Engineer: The target is the flagellar protein FliT from a Gammaproteobacteria bacterium, and the binder is a nanobody. Both are numbered sequentially along the chains shown.

Target sequence: MSYSEPLWSKVIMMTDKMLDHARQEHWPDVTVIESQRQVLIKQCFDSSTALSALATVRDNIMQVMRVDKEISQLCEKKRASIAIDLNGQRHSRKACQSYQQCG

Starting nanobody, the first baseline: DVQLQESGGGLVQAGGSLRLSCAASGSILSIGIVGWWRQAPGKEREFVARISKSRYTILADSVKGRFTISIDSAENTLALQMNRLKPEDTAVYYCFAFNGESYWGQGTQVTVSS

Here is the predicted structure of the unmutated complex.
Amino acid sequence: MSYSEPLWSKVIMMTDKMLDHARQEHWPDVTVIESQRQVLIKQCFDSSTALSALATVRDNIMQVMRVDKEISQLCEKKRASIAIDLNGQRHSRKACQSYQQCG
Amino acid sequence: DVQLQESGGGLVQAGGSLRLSCAASGSILSIGIVGWWRQAPGKEREFVARISKSRYTILADSVKGRFTISIDSAENTLALQMNRLKPEDTAVYYCFAFNGESYWGQGTQVTVSS
Repeated sequence: MSYSEPLWSKVIMMTDKMLDHARQEHWPDVTVIESQRQVLIKQCFDSSTALSALATVRDNIMQVMRVDKEISQLCEKKRASIAIDLNGQRHSRKACQSYQQCG
Repeated sequence: DVQLQESGGGLVQAGGSLRLSCAASGSILSIGIVGWWRQAPGKEREFVARISKSRYTILADSVKGRFTISIDSAENTLALQMNRLKPEDTAVYYCFAFNGESYWGQGTQVTVSS
């Protein structure tokens, strides 16, 4: 738990920044941070070799997933609004693997 | 820079409760991550609890069900409610903050007697 905490803390801080940008509809910033976060998450997994770190990894990943779900819901709401404005015909798309589609 | 000050430590009997508070030099809500660590004599500092800006919490397995971490917006403080205290909880408790850099308080002693 203790050894990887600064790296996980950085991932969580970046995830919270993504949510702040999503709430402000700054979707390009969400995309940039998500790309940078992916690198750090991989580093967290590569550096988590001790069994004692398993609970920490679980809890941190669950937190990231819960926040990302909120971001995805905001993205979907924005895309639905754009579709109504442009042609009134667009419906749900699969959740963004890249938040670029929200912008 | 973030400056952190703990309060609320003391001596308590096993089974009892204690509430720790941590004040920051700025808004506690503007810090990305805040939490609690503890250090018993002769041991390494260990994680206790964390809350992030999004208000999600993580607690160490050893304190789950007994401790609660929260932010008091009205008091602008981080709190740690400690229930059903055990002698094993005896330690210096440190407030911790992370905003890209790590910051530590001075610590407050919690002593749980049998």

Every structure and every effect discussed here is computed: the effects come from a structure prediction model's scoring of the interface, and no experiment has confirmed them.

Engineer: The first mutant carries two edits, Gly32 to Ala in CDR1 and Phe98 to Val in CDR3. How does it fare?

Analyst: It is predicted to impair binding severely, so the baseline stays as it is. In the baseline, Phe98 packs against the target's Ser9, Lys10 and Met13, while Gly32 only just reaches the target's Asp16. With both edits in place, the model no longer settles on a pose it trusts. Valine is smaller than phenylalanine and has no aromatic ring, so it probably covers less of the Met13 patch. The edits come together, though, and Ala32 may share the blame.

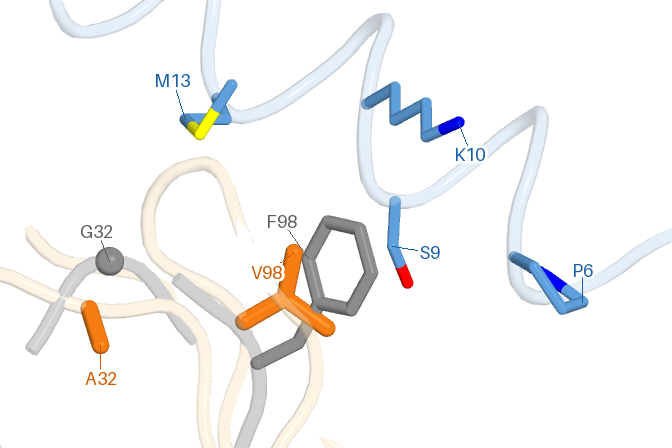
Close-up of Phe98 to Val and Gly32 to Ala, with the old side chains in gray, the new ones in orange and the target's Pro6, Ser9, Lys10 and Met13 in blue. Throughout, dashed lines are the polar contacts of just the one model drawn; only those that persist from model to model count as bonds in the text.

Engineer: Next is a single edit in CDR2, Tyr56 to Glu. Tyr56 lies over the target's Gln63, Arg66 and Val67. What does glutamate do there?

Analyst: This edit is strongly disfavored by the calculation, and Tyr56 is kept. The tyrosine packs on all three of those target residues, but the glutamate mutant yields no reliable pose. An acid might be expected to pair with the target's Arg66, yet the prediction shows no such benefit. A likely reason is that glutamate puts a negative charge where a neutral side chain had been resting partly on the nonpolar Val67.

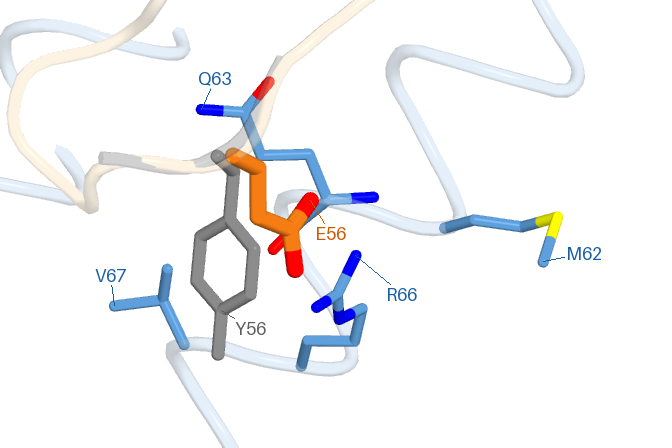
Close-up of Tyr56 to Glu, the mutant laid onto the earlier design's pose, with the target's Met62, Gln63, Arg66 and Val67.

Engineer: Now CDR3 again, with Asn99 to Leu. Asn99 sits near the target's Met13. Does a greasy side chain gain anything?

Analyst: It is expected to make no real difference, so Asn99 stays. Asparagine has only a glancing contact with the target's Met13, and leucine has the same. Leucine could in principle suit a methionine neighbor, but it probably sits too far out at the edge for its nonpolar character to count.

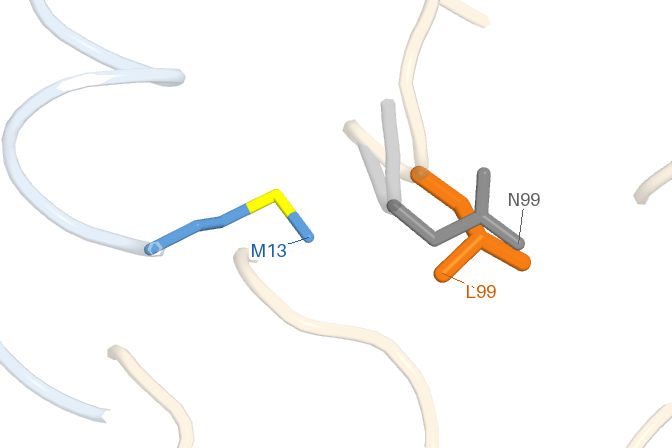
Close-up of Asn99 to Leu, with the target's Met13.

Engineer: The next mutant pairs two CDR3 edits, Phe96 to Gln and Phe98 to Tyr. What is the effect on the baseline?

Analyst: The pair is predicted to boost binding by a large margin, and both edits are carried forward. Tyr98 keeps its packing on the target's Ser9 and Met13 but no longer packs on Lys10. Position 96 has no steady contact with the target before or after. Elsewhere, the binder's Arg50 loses its salt bridge with the target's Glu5. These contacts do not explain so large a gain, and nothing here separates the contribution of Gln96 from that of Tyr98.

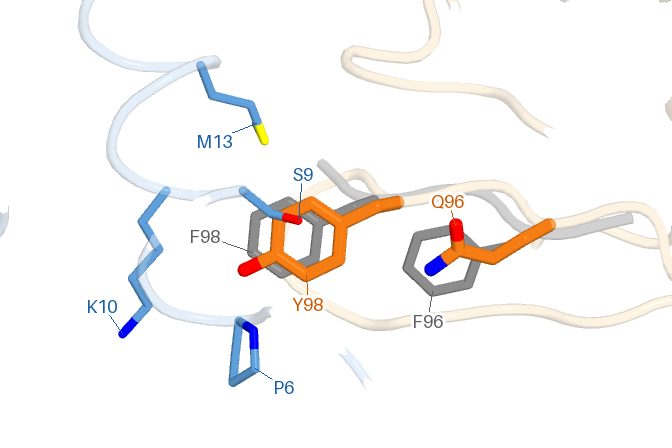
Close-up of Phe98 to Tyr and Phe96 to Gln, with the target's Pro6, Ser9, Lys10 and Met13.

Engineer: With Gln96 and Tyr98 in the baseline, consider Ile58 to Thr, at the end of CDR2. Ile58 packs on the target's Asp59. What follows from the swap?

Analyst: Thr58 comes out clearly ahead in the prediction and joins the baseline. The isoleucine's packing on the target's Asp59 gives way to a hydrogen bond between Thr58 and the target's Gln63. The surroundings change too. Arg50 regains its salt bridge with the target's Glu5 but gives up a hydrogen bond to Gln63. Trp37 now packs on the target's Pro6, and Phe47 on Glu5. The binder's Ser52 loses its hydrogen bonds to the target's Asp16 and Gln63. The gain probably owes something to polarity, since threonine can hydrogen-bond in this polar neighborhood and isoleucine's side chain cannot.

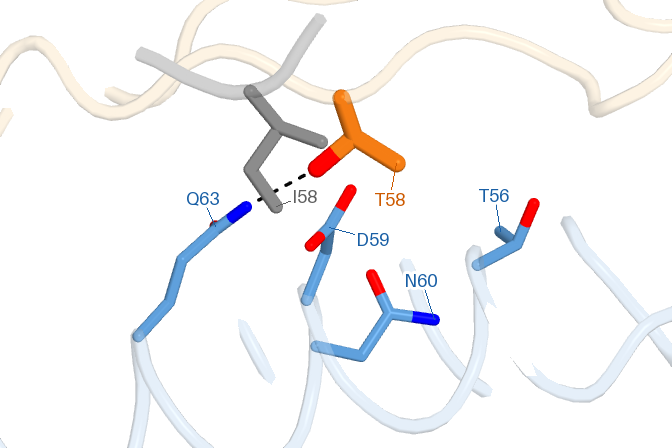
Close-up of Ile58 to Thr, with the target's Thr56, Asp59, Asn60 and Gln63.

Engineer: Back to position 56, this time Tyr56 to Trp. That keeps an aromatic ring over the target's Gln63, Arg66 and Val67. Is it an acceptable substitute?

Analyst: No, it is predicted to diminish binding sharply, and the baseline keeps Tyr56. Trp56 still packs on the target's Gln63 and Arg66 but loses Val67. Because the new side chain is also aromatic, the likelier problem is size: tryptophan is bulkier than tyrosine and may not fit this spot.

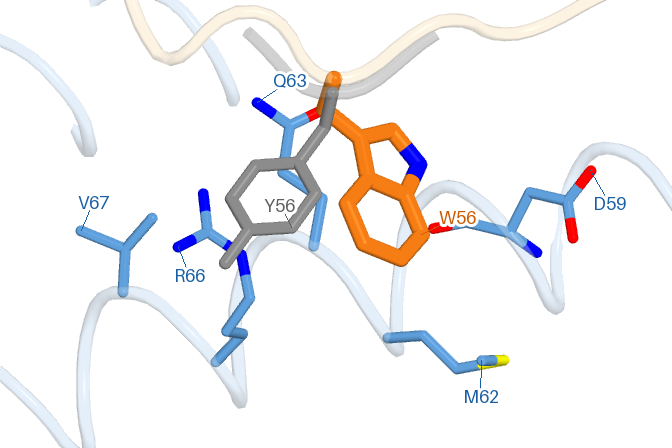
Close-up of Tyr56 to Trp, with the target's Asp59, Met62, Gln63, Arg66 and Val67.

Engineer: What about Asn99 to Arg? Asn99 now grazes the target's Met13 and Lys17.

Analyst: This edit is expected to hurt, so asparagine remains. Arg99 keeps only a light touch on the target's Met13 and loses the one on Lys17. Charge offers a plausible reason: arginine and lysine are both positive, so Arg99 would tend to be pushed away from Lys17.

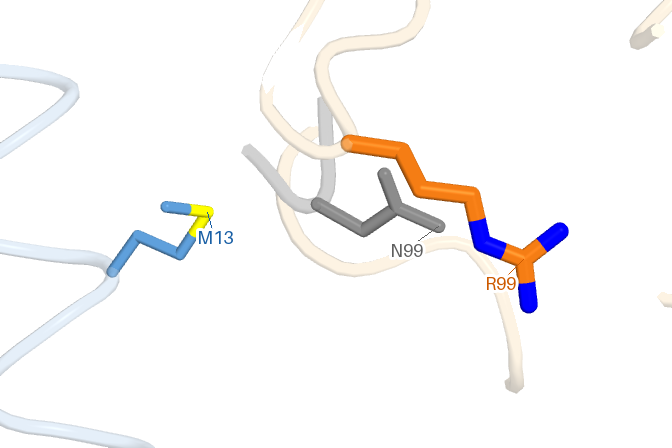
Close-up of Asn99 to Arg, with the target's Met13.

Engineer: The next edit is conservative, Ser52 to Thr in CDR2. The binder's Ser52 lies close to the target's Ile12, Asp16 and Gln63 but makes little of them. Does one more methyl group matter?

Analyst: It is predicted to improve binding plainly, and Thr52 enters the baseline. Thr52 both hydrogen-bonds to the target's Asp16 and packs on it. The whole pose shifts as well. Trp37 moves its packing from the target's Pro6 to Tyr3 and Thr56, and the binder's Glu44 comes to pack on the target's Ser52. Phe47 loses its packing on the target's Glu5, and Arg50 loses its salt bridge there. Threonine probably suits the site because it keeps serine's hydroxyl while adding a little surface, although the shift makes the gain hard to pin on this one contact.

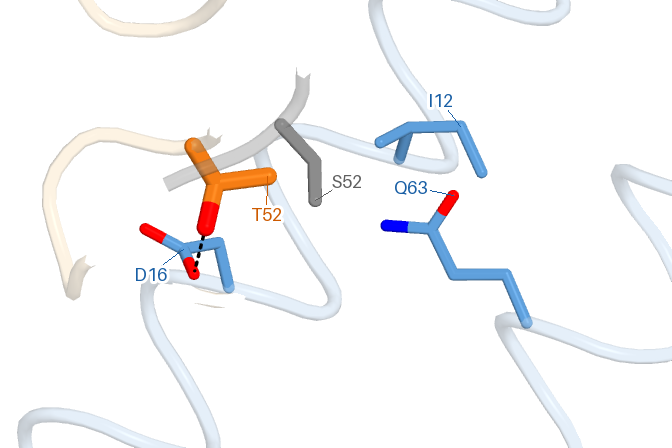
Close-up of Ser52 to Thr, with the target's Ile12, Asp16 and Gln63.

Engineer: Since the pose has moved, Asn99 to Arg can be asked again against the new baseline. Is the answer the same?

Analyst: Not quite: this time the edit is predicted to leave binding about where it was, and Asn99 is retained. Neither asparagine nor arginine has a steady contact with the target in this pose. The side chain of the binder's Ser54 gains a hydrogen bond to the backbone of the target's Asp16, with no visible benefit overall. With the target's Lys17 no longer beside position 99, the extra positive charge probably has little to act on.

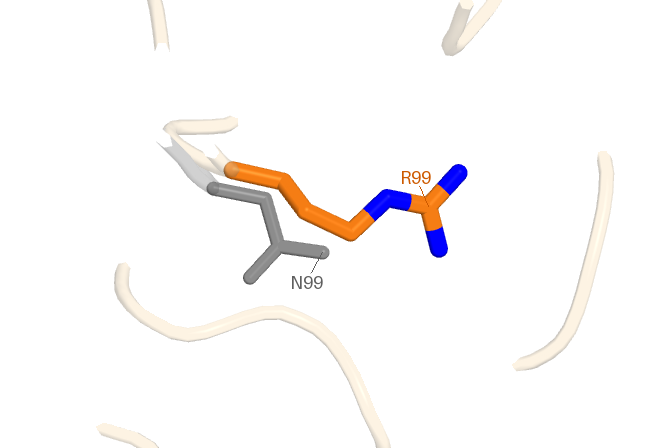
Close-up of Asn99 to Arg in the current baseline, where no target residue is close enough to be drawn.

Engineer: Then Ser54 itself, in CDR2, edited to Ile. The serine's backbone hydrogen-bonds to the target's Asp16 and Arg23, and it also has a side-chain hydrogen bond to Asp16. What does isoleucine do?

Analyst: It falls far behind in the prediction, and Ser54 stays. Ile54 is left with slight contacts to the target's Asp16 and Val67, and those hydrogen bonds are gone. The pose shifts again. Arg50 regains its salt bridge with the target's Glu5, Phe47 packs on Glu5, and Lys53 forms a salt bridge with Asp20, while Trp37 loses Tyr3 and Thr56 and Glu44 loses the target's Ser52. The new salt bridges evidently do not compensate. The likely reason is that isoleucine's nonpolar side chain cannot hydrogen-bond to the acidic Asp16.

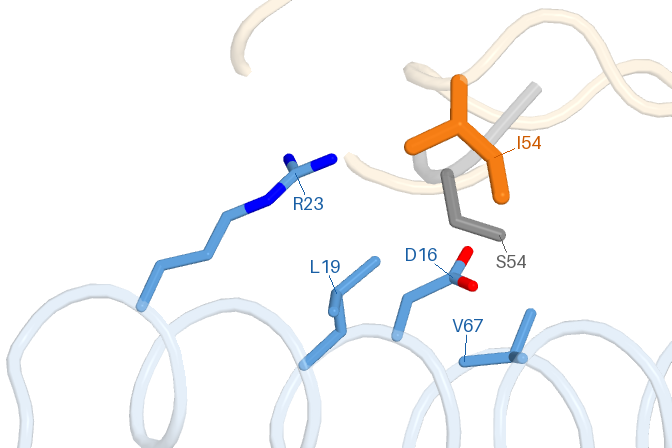
Close-up of Ser54 to Ile, the old binder laid onto the new pose, with the target's Asp16, Leu19, Arg23 and Val67.

Engineer: Another double mutant: Tyr56 to Asp in CDR2 with Gly100 to Leu in CDR3. Tyr56 now packs on the target's Gln63 and Val67, and Gly100 skims Met13. How do they do together?

Analyst: The pair is heavily disfavored by the calculation, so neither edit is kept. The model gives no pose worth trusting. Asp56 repeats the problem suspected for glutamate, a negative charge set against a partly nonpolar surface. Leu100 also adds bulk near the target's Met13, so the damage cannot be assigned to either edit alone.

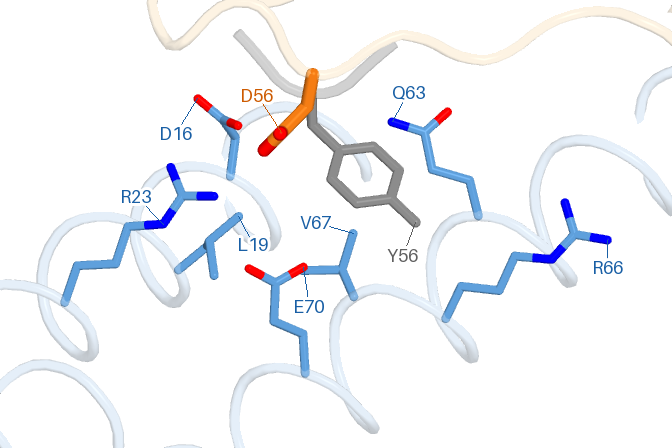
Close-up of Tyr56 to Asp, the mutant laid onto the earlier design's pose, with the target's Asp16, Leu19, Arg23, Gln63, Arg66, Val67 and Glu70.

Engineer: Glu101 to Arg reverses a charge in CDR3. Does the target notice?

Analyst: Apparently not. The edit is predicted to be neutral, and Glu101 remains in the baseline. Neither the glutamate nor the arginine makes steady contact with the target, which probably explains why even a full charge reversal matters so little.

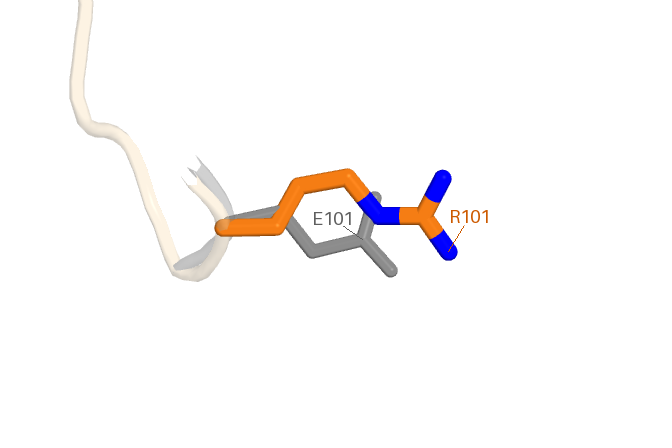
Close-up of Glu101 to Arg, where no target residue is close enough to be drawn.

Engineer: Position 52 comes up again, now Thr52 to Asp. Thr52 hydrogen-bonds to the target's Asp16 and packs on it. Can aspartate take over?

Analyst: It is predicted to impair binding drastically, and Thr52 holds its place. The mutant has no dependable pose. Charge is the probable culprit, because this edit sets one negative side chain against another, the target's Asp16.

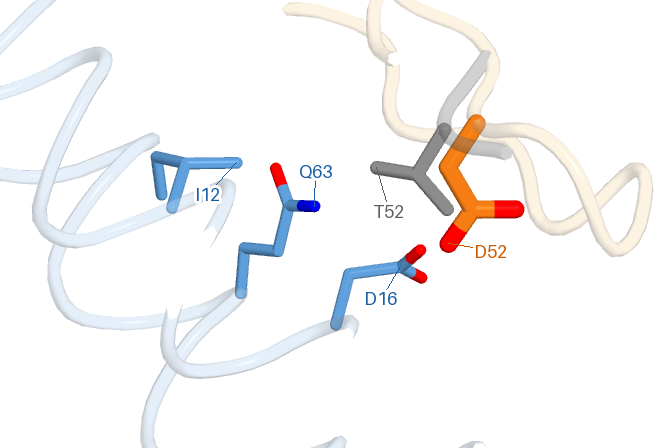
Close-up of Thr52 to Asp, the mutant laid onto the earlier design's pose, with the target's Ile12, Asp16 and Gln63.

Engineer: Two CDR3 edits next, Tyr98 to His and Ser102 to Tyr. Tyr98 packs on the target's Ser9, Lys10 and Met13, and Ser102 hydrogen-bonds to Glu5. What happens when both change?

Analyst: The mutant comes out far behind in the prediction, and both original residues stay. No trustworthy pose emerges. Histidine's ring is smaller and more polar than tyrosine's, so it may pack less well near the target's Met13. Tyr102 is much larger than the serine it replaces, and the data do not show which edit does the harm.

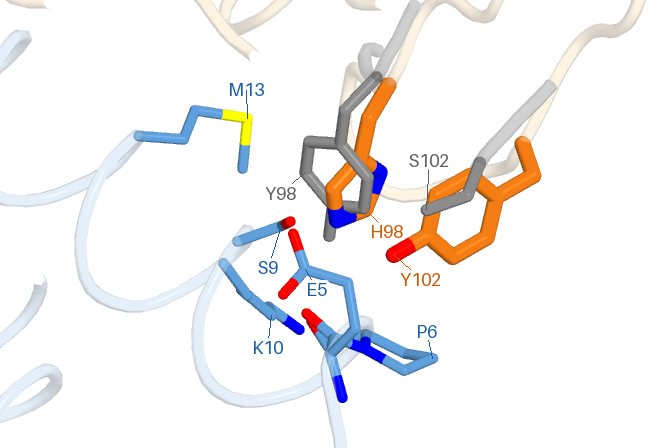
Close-up of Tyr98 to His and Ser102 to Tyr, with the target's Glu5, Pro6, Ser9, Lys10 and Met13.

Engineer: One more edit at position 56: Tyr56 to Asn. It is smaller than tyrosine and polar, but uncharged. Does it matter?

Analyst: Little change is expected, and Tyr56 is kept. Asn56 loses the tyrosine's packing on the target's Gln63 and Val67 and only brushes those residues and Asp16. An aromatic ring is therefore not strictly required here. Asparagine may be tolerated because it is neutral, unlike the acids, and compact, unlike tryptophan.

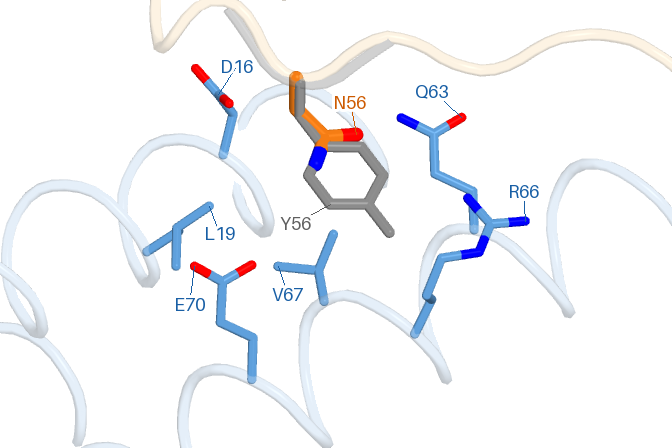
Close-up of Tyr56 to Asn, with the target's Asp16, Leu19, Gln63, Arg66, Val67 and Glu70.

Engineer: And a mutant with Thr52 to Tyr in CDR2 and Tyr98 to Phe in CDR3?

Analyst: The combination is expected to hurt badly, and the baseline stands. Once more the model finds no convincing pose. The starting design holds its pose with Phe98, so the bulky Tyr52, crowding the place where threonine meets the target's Asp16, is the likelier suspect. That remains an inference, since neither edit is tested alone.

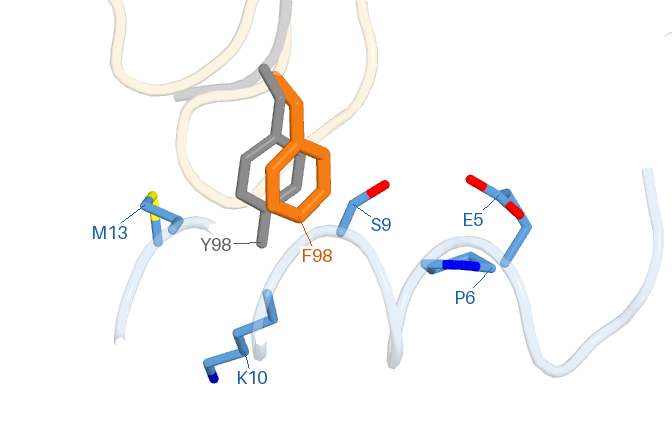
Close-up of Tyr98 to Phe, with the target's Glu5, Pro6, Ser9, Lys10 and Met13.

Engineer: Which design is the overall best, then?

Analyst: It is the baseline carrying Thr52, Thr58, Gln96 and Tyr98, predicted to bind far better than the starting design.

Best design: DVQLQESGGGLVQAGGSLRLSCAASGSILSIGIVGWWRQAPGKEREFVARITKSRYTTLADSVKGRFTISIDSAENTLALQMNRLKPEDTAVYYCQAYNGESYWGQGTQVTVSS

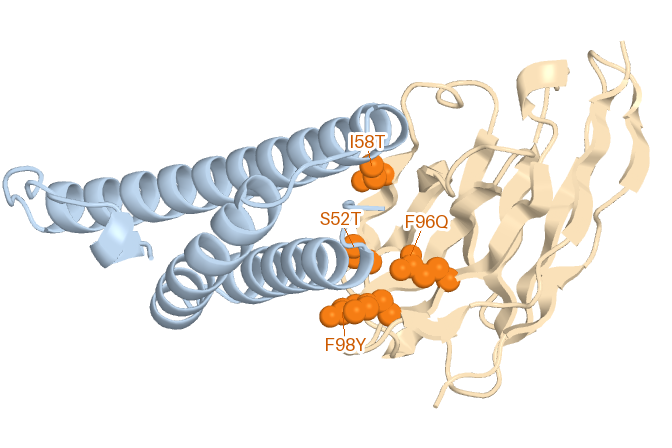
The whole final complex, with the target in pale blue, the binder in pale orange and the side chains that differ from the start shown as orange spheres.

Engineer: What does this target want from a binder?

Analyst: The predictions favor a small, neutral, hydrogen-bonding side chain wherever CDR2 meets the target's Asp16. Threonine is the best choice tried at position 52. Aspartate there is strongly disfavored, and tyrosine is suspect, though seen only in a pair. Serine suits position 54, where isoleucine fares badly.

At position 56, which faces the target's Gln63 and Val67, tyrosine and asparagine rank about equally. Glutamate and the bulkier tryptophan are best avoided, and probably aspartate too, though it is tried only alongside Leu100. At position 58, threonine is preferred to isoleucine and hydrogen-bonds to the target's Gln63.

In CDR3, position 98 covers the target's Ser9, Lys10 and Met13, and an aromatic side chain looks right. The best design has tyrosine, which arrives together with Gln96, so the credit is shared. Valine and histidine do poorly, but only in pairs. In the final model, Gln96 and Ser102 both hydrogen-bond to the target's Glu5, which argues for keeping polar residues there. Positions 99 and 101 make little contact and are unlikely to repay much effort, though arginine at 99 is unfavorable in the pose that brings it near the target's Lys17.

Arg50, Trp37 and Phe47 also contact the target in the final model, but no edit tests them, so their importance is still an open question.